# Nanobody edits at the interface with divalent cation tolerance protein

The target was divalent cation tolerance protein: MLRDDDVVLIVSNAPDTAIARQIAQGLVGQGLAACVNLGAPIVSVYRWQGAVEQAEEIPLTIKTTRGAQEAVVQALGRLHPYEVPEIIVLPVTGGLTAYLDWVREQTRQPASD

The starting nanobody, numbered sequentially along its chain, was: QVQLQESGGGLVQPGGSLRLSCAASGFTFSKSKMYWVRQAPEKGLEWVSTINADGDVTYYKDSVKGRFTVSRDNAKNTLYLQMNSLKPEDAAQYYCAKNFLSRGLGSIKDSDIEYRGQGTQVTVSS

A model of the two together, with the target as the first chain:
Amino acid sequence: MLRDDDVVLIVSNAPDTAIARQIAQGLVGQGLAACVNLGAPIVSVYRWQGAVEQAEEIPLTIKTTRGAQEAVVQALGRLHPYEVPEIIVLPVTGGLTAYLDWVREQTRQPASD
Amino acid sequence: QVQLQESGGGLVQPGGSLRLSCAASGFTFSKSKMYWVRQAPEKGLEWVSTINADGDVTYYKDSVKGRFTVSRDNAKNTLYLQMNSLKPEDAAQYYCAKNFLSRGLGSIKDSDIEYRGQGTQVTVSS
Repeated sequence: MLRDDDVVLIVSNAPDTAIARQIAQGLVGQGLAACVNLGAPIVSVYRWQGAVEQAEEIPLTIKTTRGAQEAVVQALGRLHPYEVPEIIVLPVTGGLTAYLDWVREQTRQPASD
Repeated sequence: QVQLQESGGGLVQPGGSLRLSCAASGFTFSKSKMYWVRQAPEKGLEWVSTINADGDVTYYKDSVKGRFTVSRDNAKNTLYLQMNSLKPEDAAQYYCAKNFLSRGLGSIKDSDIEYRGQGTQVTVSS
């Protein structure tokens, strides 16, 4: 049974560190994410227009709740410079209760009718 | 069909200013992210700036931050680039672009951009 206060991870990638920081600050500042981790640069390998290509990117790991999930996806769409950004939602099936409670508190959305 | 028409280029001295415009038609402009790219002689395409559909989120290449400002008027279907404190290295053909389809903003190929206009030339010389 999925609940609105269930914690989820949302993963995305940004083209550089400055953009990654701006996205992270936007999500946390709006109360949409409790925390966003910026990772070390990675190489993304993908197929584009019949060729295998690669690009350097900065991974983002976003801690939020199922109730805030749609707002995060919408905010990422507005904040992200890519036309079709990578935005993937992963369920969190457990963790330290105090930490998960903190995530819920930091991302409490206004009551929705 | 998507049409993009850049204007406002010209000759300016170092330290000068120009304002580029891009008239857009053939798509719902207010729902589209827009991009400025440029190409100097004997160089590849270079990303300059991105603005989201609402106009409230902007990104800039490091070398133009603080000098260039991207904006849009969704009621007039027009994208703008205000360029201040122009330097010789800013001289290029400037294009507005729609549907930037690649990962990363480093090296850009022509195929990474689905639509762009014919461009407007910016020349910076003493």

All structures and changes in binding described here were computed predictions, not measurements.

## The CDR2 and CDR3 contact patches

The first mutant, with phenylalanine in place of Tyr59 in CDR2 and arginine in place of Lys109 in CDR3, was predicted to bind worse. Phe59 still lay against target Ile19, Gln22, Leu79 and Pro81 and added His80, but it lacked the hydroxyl that had hydrogen-bonded to the Leu79 backbone. Since Arg109 preserved the salt bridge to target Glu53, the missing hydroxyl was the likelier cause. The starting design remained the parent sequence.

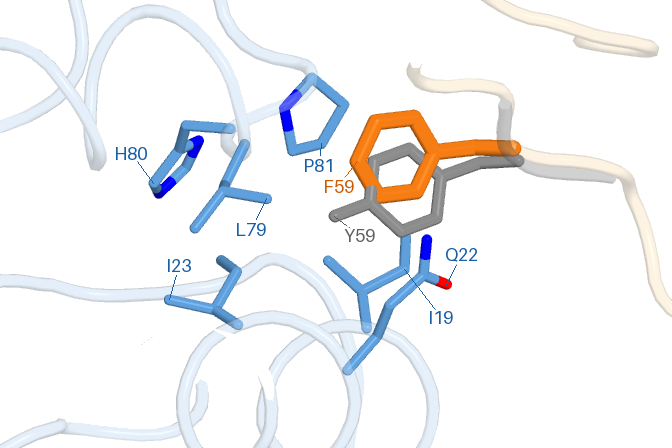
Phenylalanine in place of Tyr59 near target Ile19, Gln22, Leu79 and Pro81, with the old side chain gray, the new one orange and target residues blue. These views use one predicted model apiece and draw its polar contacts as dashes; the text follows the consensus of the predictions, so the two can differ.

Tyrosine in place of Asn52 in CDR2, with phenylalanine in place of both Leu101 and Ser102 in CDR3, was predicted to impair binding severely. Asn52 had hydrogen-bonded to the backbone of target Arg78, Leu101 had rested on target Trp48, and Ser102 had grazed target Tyr46 and Tyr82. The added rings may have crowded the interface, but no reliable complex emerged to show this, and the edits were dropped.

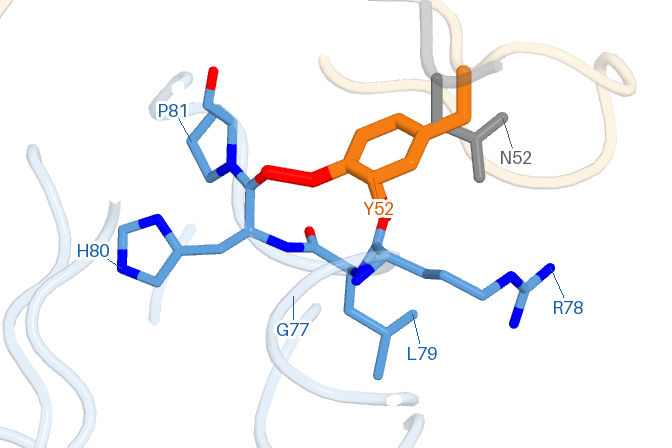
Tyrosine in place of Asn52, beside target Gly77 through Pro81.

A mutant with tyrosine in place of Lys33 in CDR1, isoleucine in place of Ser102 and valine in place of Gly104 came out far behind in the prediction and was discarded. Its placement on the target was uncertain. Lys33 had bonded to the backbone of target Gly77, His80 and Tyr82, where a helix gives way to a loop and exposed carbonyls would suit an ammonium group. The Gly104 backbone had bonded to target Tyr82, a close approach that valine might obstruct.

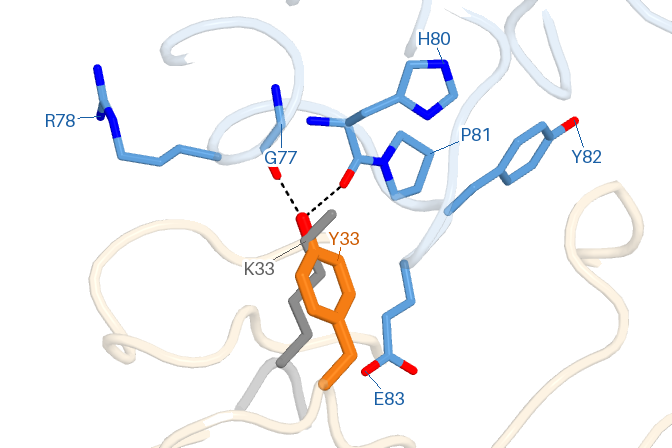
Tyrosine in place of Lys33, with target Gly77, His80 and Tyr82.

Within CDR3, leucine in place of Phe100, isoleucine in place of Leu101 and lysine in place of Arg103 were together predicted to be neutral, leaving the parent sequence unchanged. Position 100 still only brushed target Glu83, while Ile101 kept target Trp48 and added packing against Glu83. Lys103 stayed on target Tyr46 but lost arginine's contact with Tyr82 and its hydrogen bond to the Val84 backbone. Gains and losses may have cancelled.

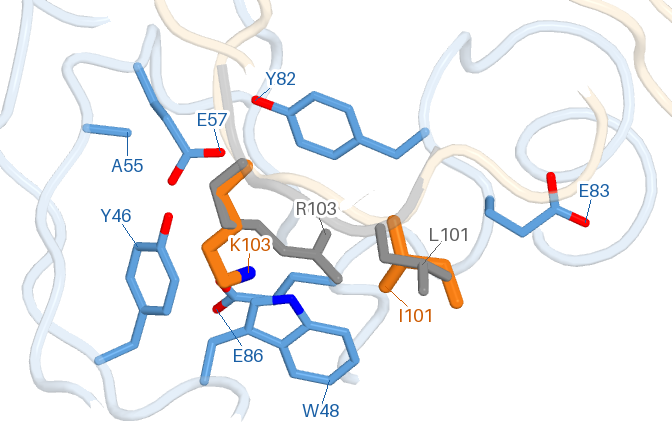
Lysine in place of Arg103 and isoleucine in place of Leu101, near target Tyr46, Trp48, Tyr82 and Glu83.

With alanine in place of Asn52, phenylalanine in place of Ser102 and histidine in place of Arg103, the nanobody was predicted to bind much more weakly. No dependable binding geometry was found, and the mutant was set aside. Alanine cannot make asparagine's side-chain bond to the target Arg78 backbone, and histidine may have been too short to reach target Val84, but neither loss could be separated from the added bulk at position 102.

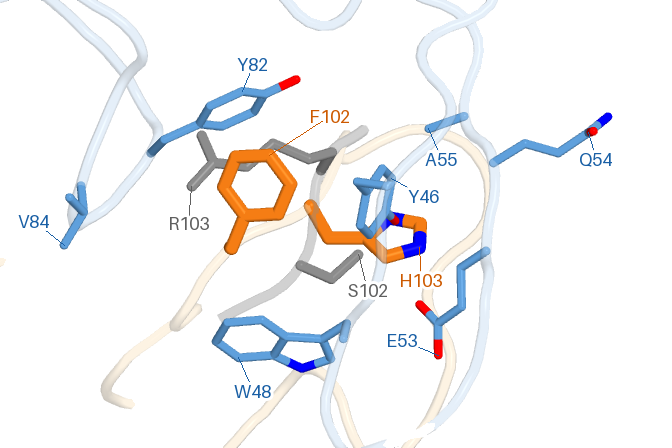
Histidine in place of Arg103 and phenylalanine in place of Ser102, near target Tyr46, Trp48, Tyr82 and Val84.

## CDR1 and CDR2 along target Gly77 to Tyr82

Histidine in place of Tyr35, glutamate in place of Asn52 and lysine in place of Thr58 were predicted to be strongly deleterious and were not kept. Tyr35 and Asn52 had bonded to the target backbone at Pro81 and Arg78, respectively, whereas Thr58 had hardly reached target Gln22. The new contacts could not be assigned. Plausibly, histidine lacked the reach of tyrosine, and charged glutamate could not donate a hydrogen bond as asparagine does.

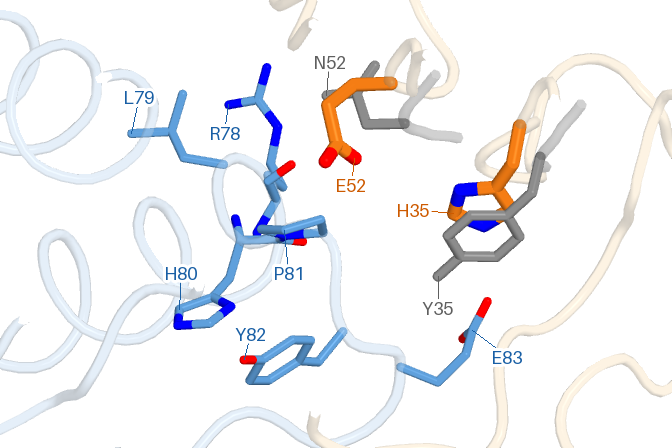
Glutamate in place of Asn52 and histidine in place of Tyr35, along target Arg78 through Glu83.

Valine in place of Tyr35, paired with tryptophan in place of Asp56, came out behind in the prediction. Val35 made no lasting contact, and Trp56 merely skimmed target Arg78, with which aspartate had formed a salt bridge. Binder Asn99 took up a bond to the target Pro81 backbone, while Leu101 left target Trp48 to lie against Tyr82 and form a backbone bond with Glu83. These adjustments apparently fell short of compensating, and the parent sequence stood.

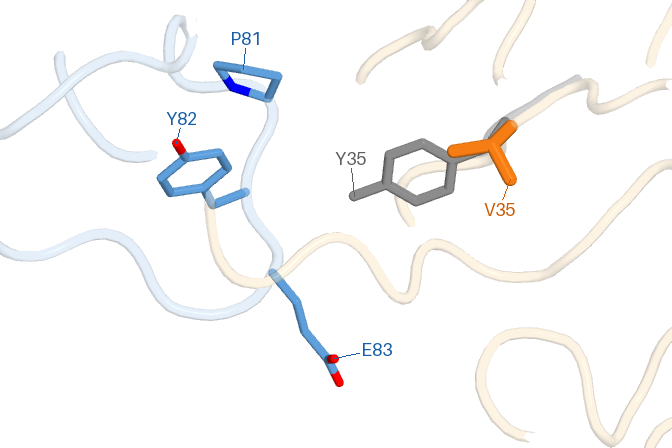
Valine in place of Tyr35, with target Pro81, Tyr82 and Glu83.

The mutant carrying glutamate in place of both Lys33 and Asn52, plus tryptophan in place of Tyr59, was predicted to bind far worse and was dropped. All the replaced residues had hydrogen-bonded to the target backbone between Gly77 and Tyr82. Carboxylates are poor partners for backbone carbonyls, and tryptophan lacks tyrosine's hydroxyl, although without a trustworthy complex these explanations remained inferences.

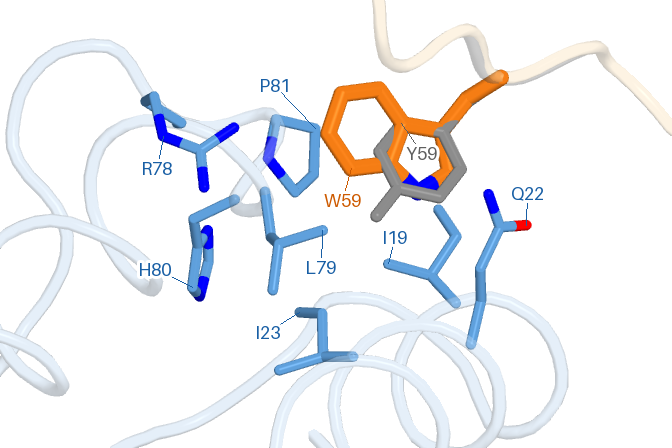
Tryptophan in place of Tyr59, with the mutant overlaid on the earlier design's pose, near target Ile19, Gln22, Leu79 and Pro81.

## CDR3 and the target's aromatic residues

Serine in place of Thr50 in CDR2 and tyrosine in place of Phe100 in CDR3 were predicted to improve binding. Ser50 gave up most of threonine's contact with target Pro81. Where phenylalanine had only grazed target Glu83, Tyr100 formed a backbone-to-backbone hydrogen bond with it and packed against target Tyr82. Binder Arg103 and Leu105 also gained contacts with target Glu57 and Pro81, respectively. This suggested a better-seated CDR3, though neither edit was tested alone. Both entered the parent sequence.

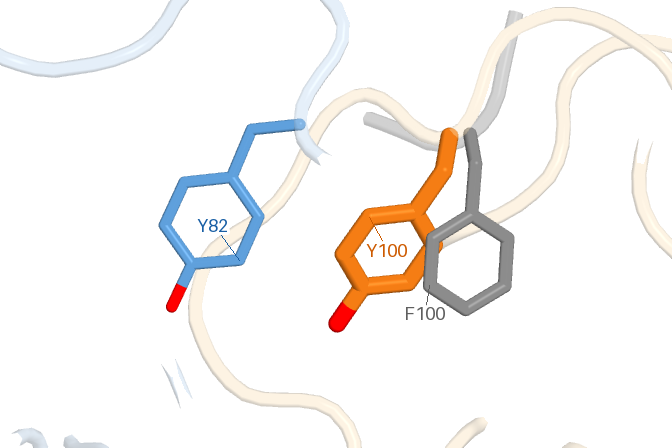
Tyrosine in place of Phe100, beside target Tyr82.

Leucine in place of Tyr100, tryptophan in place of Leu101 and leucine in place of Ser102 came out ahead in the prediction. In the parent sequence, Leu101 had touched target Trp48 and Glu83, and Ser102 had bonded to target Tyr46 while resting on Trp48. Now Trp101 spanned Tyr46 and Trp48, Leu102 covered target Tyr82, and binder Tyr35 gained packing and a hydrogen bond with Glu83.

There were apparent costs. Leu100 lost tyrosine's interactions, binder Asp62 came near the like-charged target Asp16, and binder Tyr59, Arg103 and Leu105 each shed some packing. Fuller hydrophobic coverage of the target's aromatic rings probably helped outweigh these losses. All three edits were carried into the parent sequence.

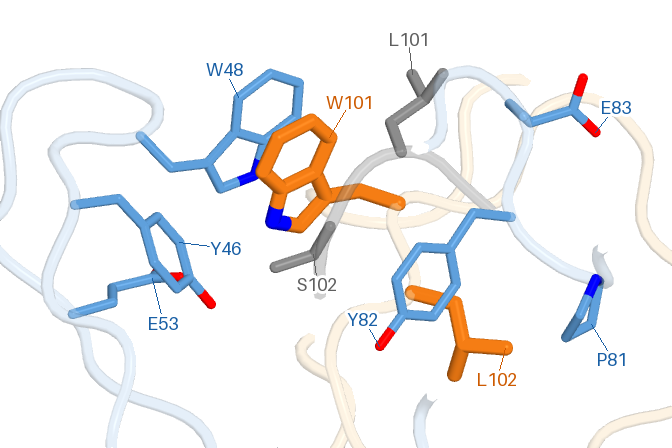
Tryptophan in place of Leu101 and leucine in place of Ser102, with target Tyr46, Trp48 and Tyr82.

## Polar contacts around target Arg78, Pro81 and Gln49

Proline in place of Asn52 with lysine in place of Arg103 was predicted to weaken binding greatly, and the pair was rejected. The mutant could not be positioned reliably. Because Lys103 had earlier appeared in a neutral combination, suspicion fell mainly on proline, which cannot donate a hydrogen bond to the target Arg78 backbone and could distort CDR2. Loss of the bond from Arg103 to target Val84 may also have contributed.

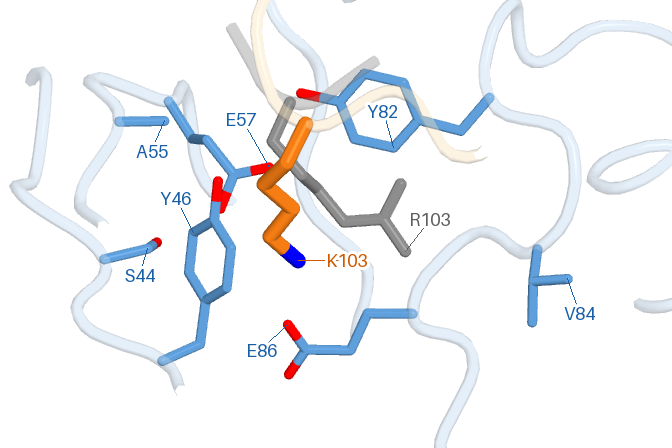
Lysine in place of Arg103, near target Tyr46, Glu57, Tyr82 and Val84.

Aspartate in place of Ser50, alanine in place of Val57 and glycine in place of Ser111 left the nanobody far behind in the prediction and were not retained. Ser50 had lightly touched target Pro81, Val57 had leaned on target Leu79, and Ser111 in CDR3 had bonded to target Gln49 through both backbone and side chain. The bound arrangement was unresolved, but a charge beside nonpolar Pro81 and the two shortened side chains were all plausible liabilities.

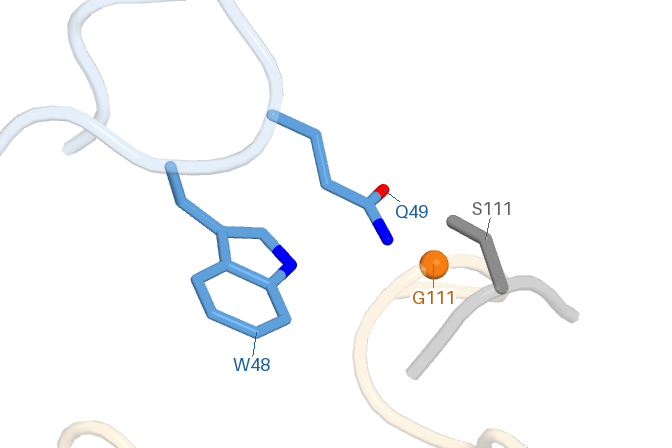
Glycine in place of Ser111, with target Trp48 and Gln49.

Threonine in place of Tyr35 and leucine in place of Asp54 were predicted to be highly deleterious, so the parent sequence was kept. In that sequence, Tyr35 bonded to target Glu83 and the Pro81 backbone, and Asp54 in CDR2 formed a salt bridge with target Arg78. The mutant gave no credible complex. Threonine was probably too short to stand in for tyrosine, and leucine offered no charge to pair with arginine.

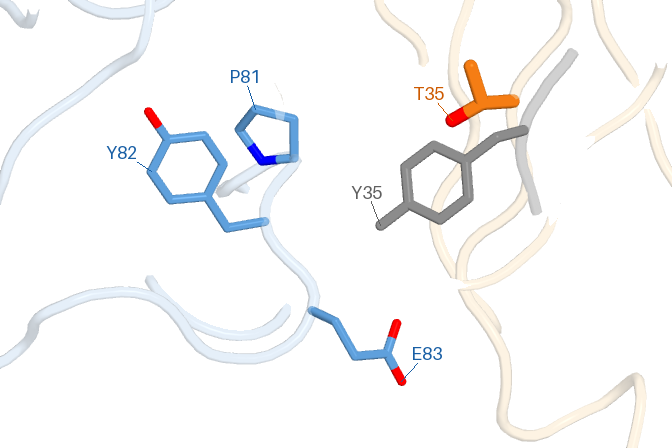
Threonine in place of Tyr35, near target Pro81, Tyr82 and Glu83.

A mutant with lysine in place of Tyr35 and tyrosine in place of Ser111 was predicted to bind much worse and was discarded. Neither new residue held a stable contact, so their links to target Pro81, Glu83 and Gln49 disappeared. The nanobody shifted, bringing its Lys33 against Glu83 but breaking the bonds from Arg103 to target Val84 and from Gly104 to target Tyr82. A positive charge at position 35 thus did not secure a salt bridge to Glu83.

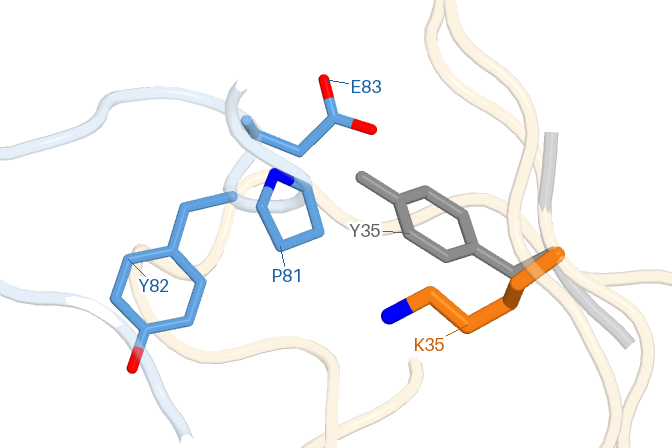
Lysine in place of Tyr35, with target Pro81, Tyr82 and Glu83.

Glutamine in place of Asn52, glutamate in place of Asp54 and glycine in place of Leu100 were predicted to impair binding sharply and were dropped. Gln52 kept the bond to the target Arg78 backbone and added one to that of His80, but Glu54 lost the Arg78 salt bridge despite its unchanged charge. Binder Tyr35 also let go of target Glu83. Gly100, like leucine, scarcely met the target, so any effect there may have come through greater loop flexibility.

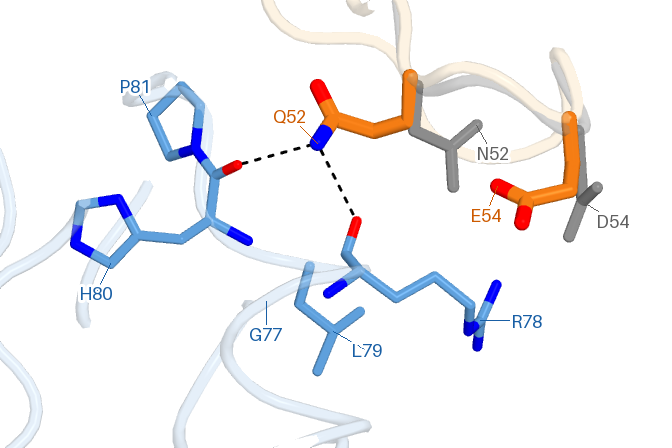
Glutamine in place of Asn52 and glutamate in place of Asp54, along target Gly77 through Pro81.

## Contacts around target Tyr46 and Tyr82

With isoleucine in place of Trp101 and phenylalanine in place of Leu102, the nanobody was predicted to bind more weakly. Ile101 touched target Trp48 and Glu83 but no longer Tyr46, while Phe102 kept target Tyr82 and added Pro81. Binder Tyr59 regained packing against target Leu79, and Tyr35 lost its packing against Glu83. The added contacts seemingly did not make up for a broad indole spanning Tyr46 and Trp48, and the parent sequence remained.

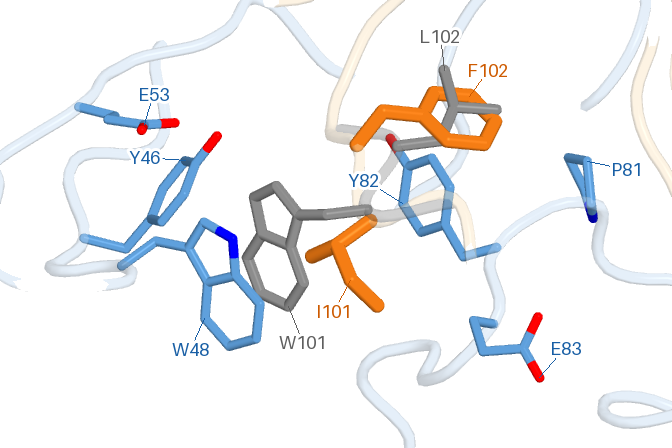
Isoleucine in place of Trp101 and phenylalanine in place of Leu102, near target Tyr46, Trp48, Pro81 and Tyr82.

Methionine in place of Leu102 and phenylalanine in place of Arg103 came out far behind in the prediction and were not adopted. Met102 still lay against target Tyr82. Phe103 bonded to Tyr82 through its backbone but lost arginine's packing against target Tyr46 and Tyr82, along with the bond to Val84. Binder Trp101 traded Tyr46 for Val84, and Tyr35 lost target Glu83. The contacts pointed to position 103 as the likelier cause.

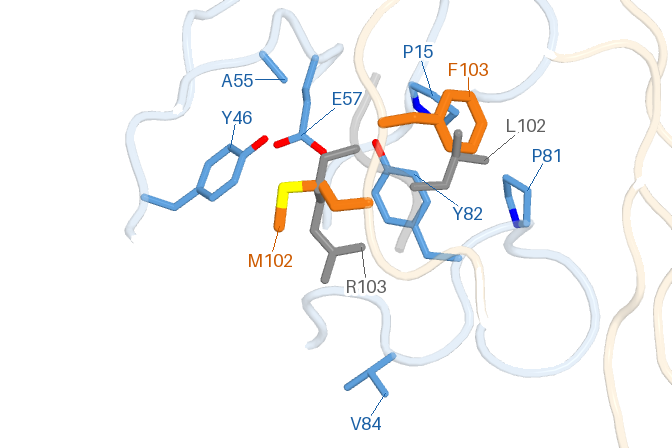
Phenylalanine in place of Arg103 and methionine in place of Leu102, with target Tyr46, Tyr82 and Val84.

Glutamine in place of both Lys33 and Arg103, with serine in place of Tyr59, was predicted to be severely deleterious, and the parent sequence was retained. No convincing bound structure was obtained. Each original residue had used a long side chain to reach the target backbone. Their replacements could still donate hydrogen bonds but probably lacked the reach, and serine was unlikely to cover target Ile19, Gln22 and Pro81 as tyrosine had.

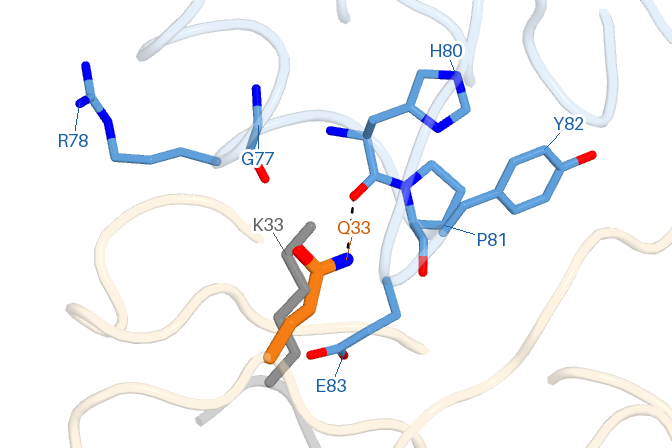
Glutamine in place of Lys33, near target Gly77, His80 and Tyr82.

## The interface as a whole

The best design carried serine in place of Thr50, leucine in place of Phe100, tryptophan in place of Leu101 and leucine in place of Ser102. It was predicted to bind far better than the starting nanobody, and its interface was modelled with confidence.

Its sequence was: QVQLQESGGGLVQPGGSLRLSCAASGFTFSKSKMYWVRQAPEKGLEWVSSINADGDVTYYKDSVKGRFTVSRDNAKNTLYLQMNSLKPEDAAQYYCAKNLWLRGLGSIKDSDIEYRGQGTQVTVSS

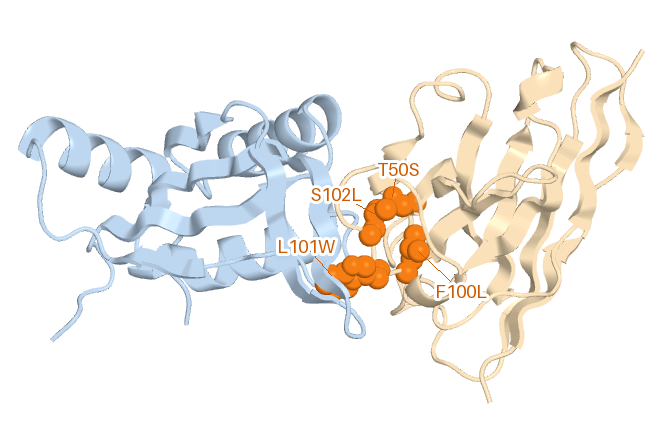
The whole final complex, with the target pale blue, the binder pale orange and side chains that differ from the start as orange spheres.

The predictions favored a binder that offered hydrogen-bond donors to the target backbone from Gly77 to Tyr82: lysine at position 33, asparagine at 52, and tyrosines at 35 and 59. Aspartates at 54 and 56 complemented target Arg78. Every mutant that altered one of these residues came out behind, although always in company with other edits.

In CDR3, the predictions favored covering the target's aromatic residues, with tryptophan at 101 across target Tyr46 and Trp48 and leucine at 102 against target Tyr82. Arginine at 103 combined packing with a bond to the target Val84 backbone. Binder Gly104, Lys109 and Ser111 supplied further polar contacts but were little tested, and position 100 accommodated leucine as well as aromatic residues.

The predictions argued against combinations that shortened the backbone-binding donors, replaced them with acids, or put a ring at position 103. Even conservative swaps, such as phenylalanine at 59 or glutamate at 54, lost specific polar bonds, suggesting that this target needs the matching group at the matching distance.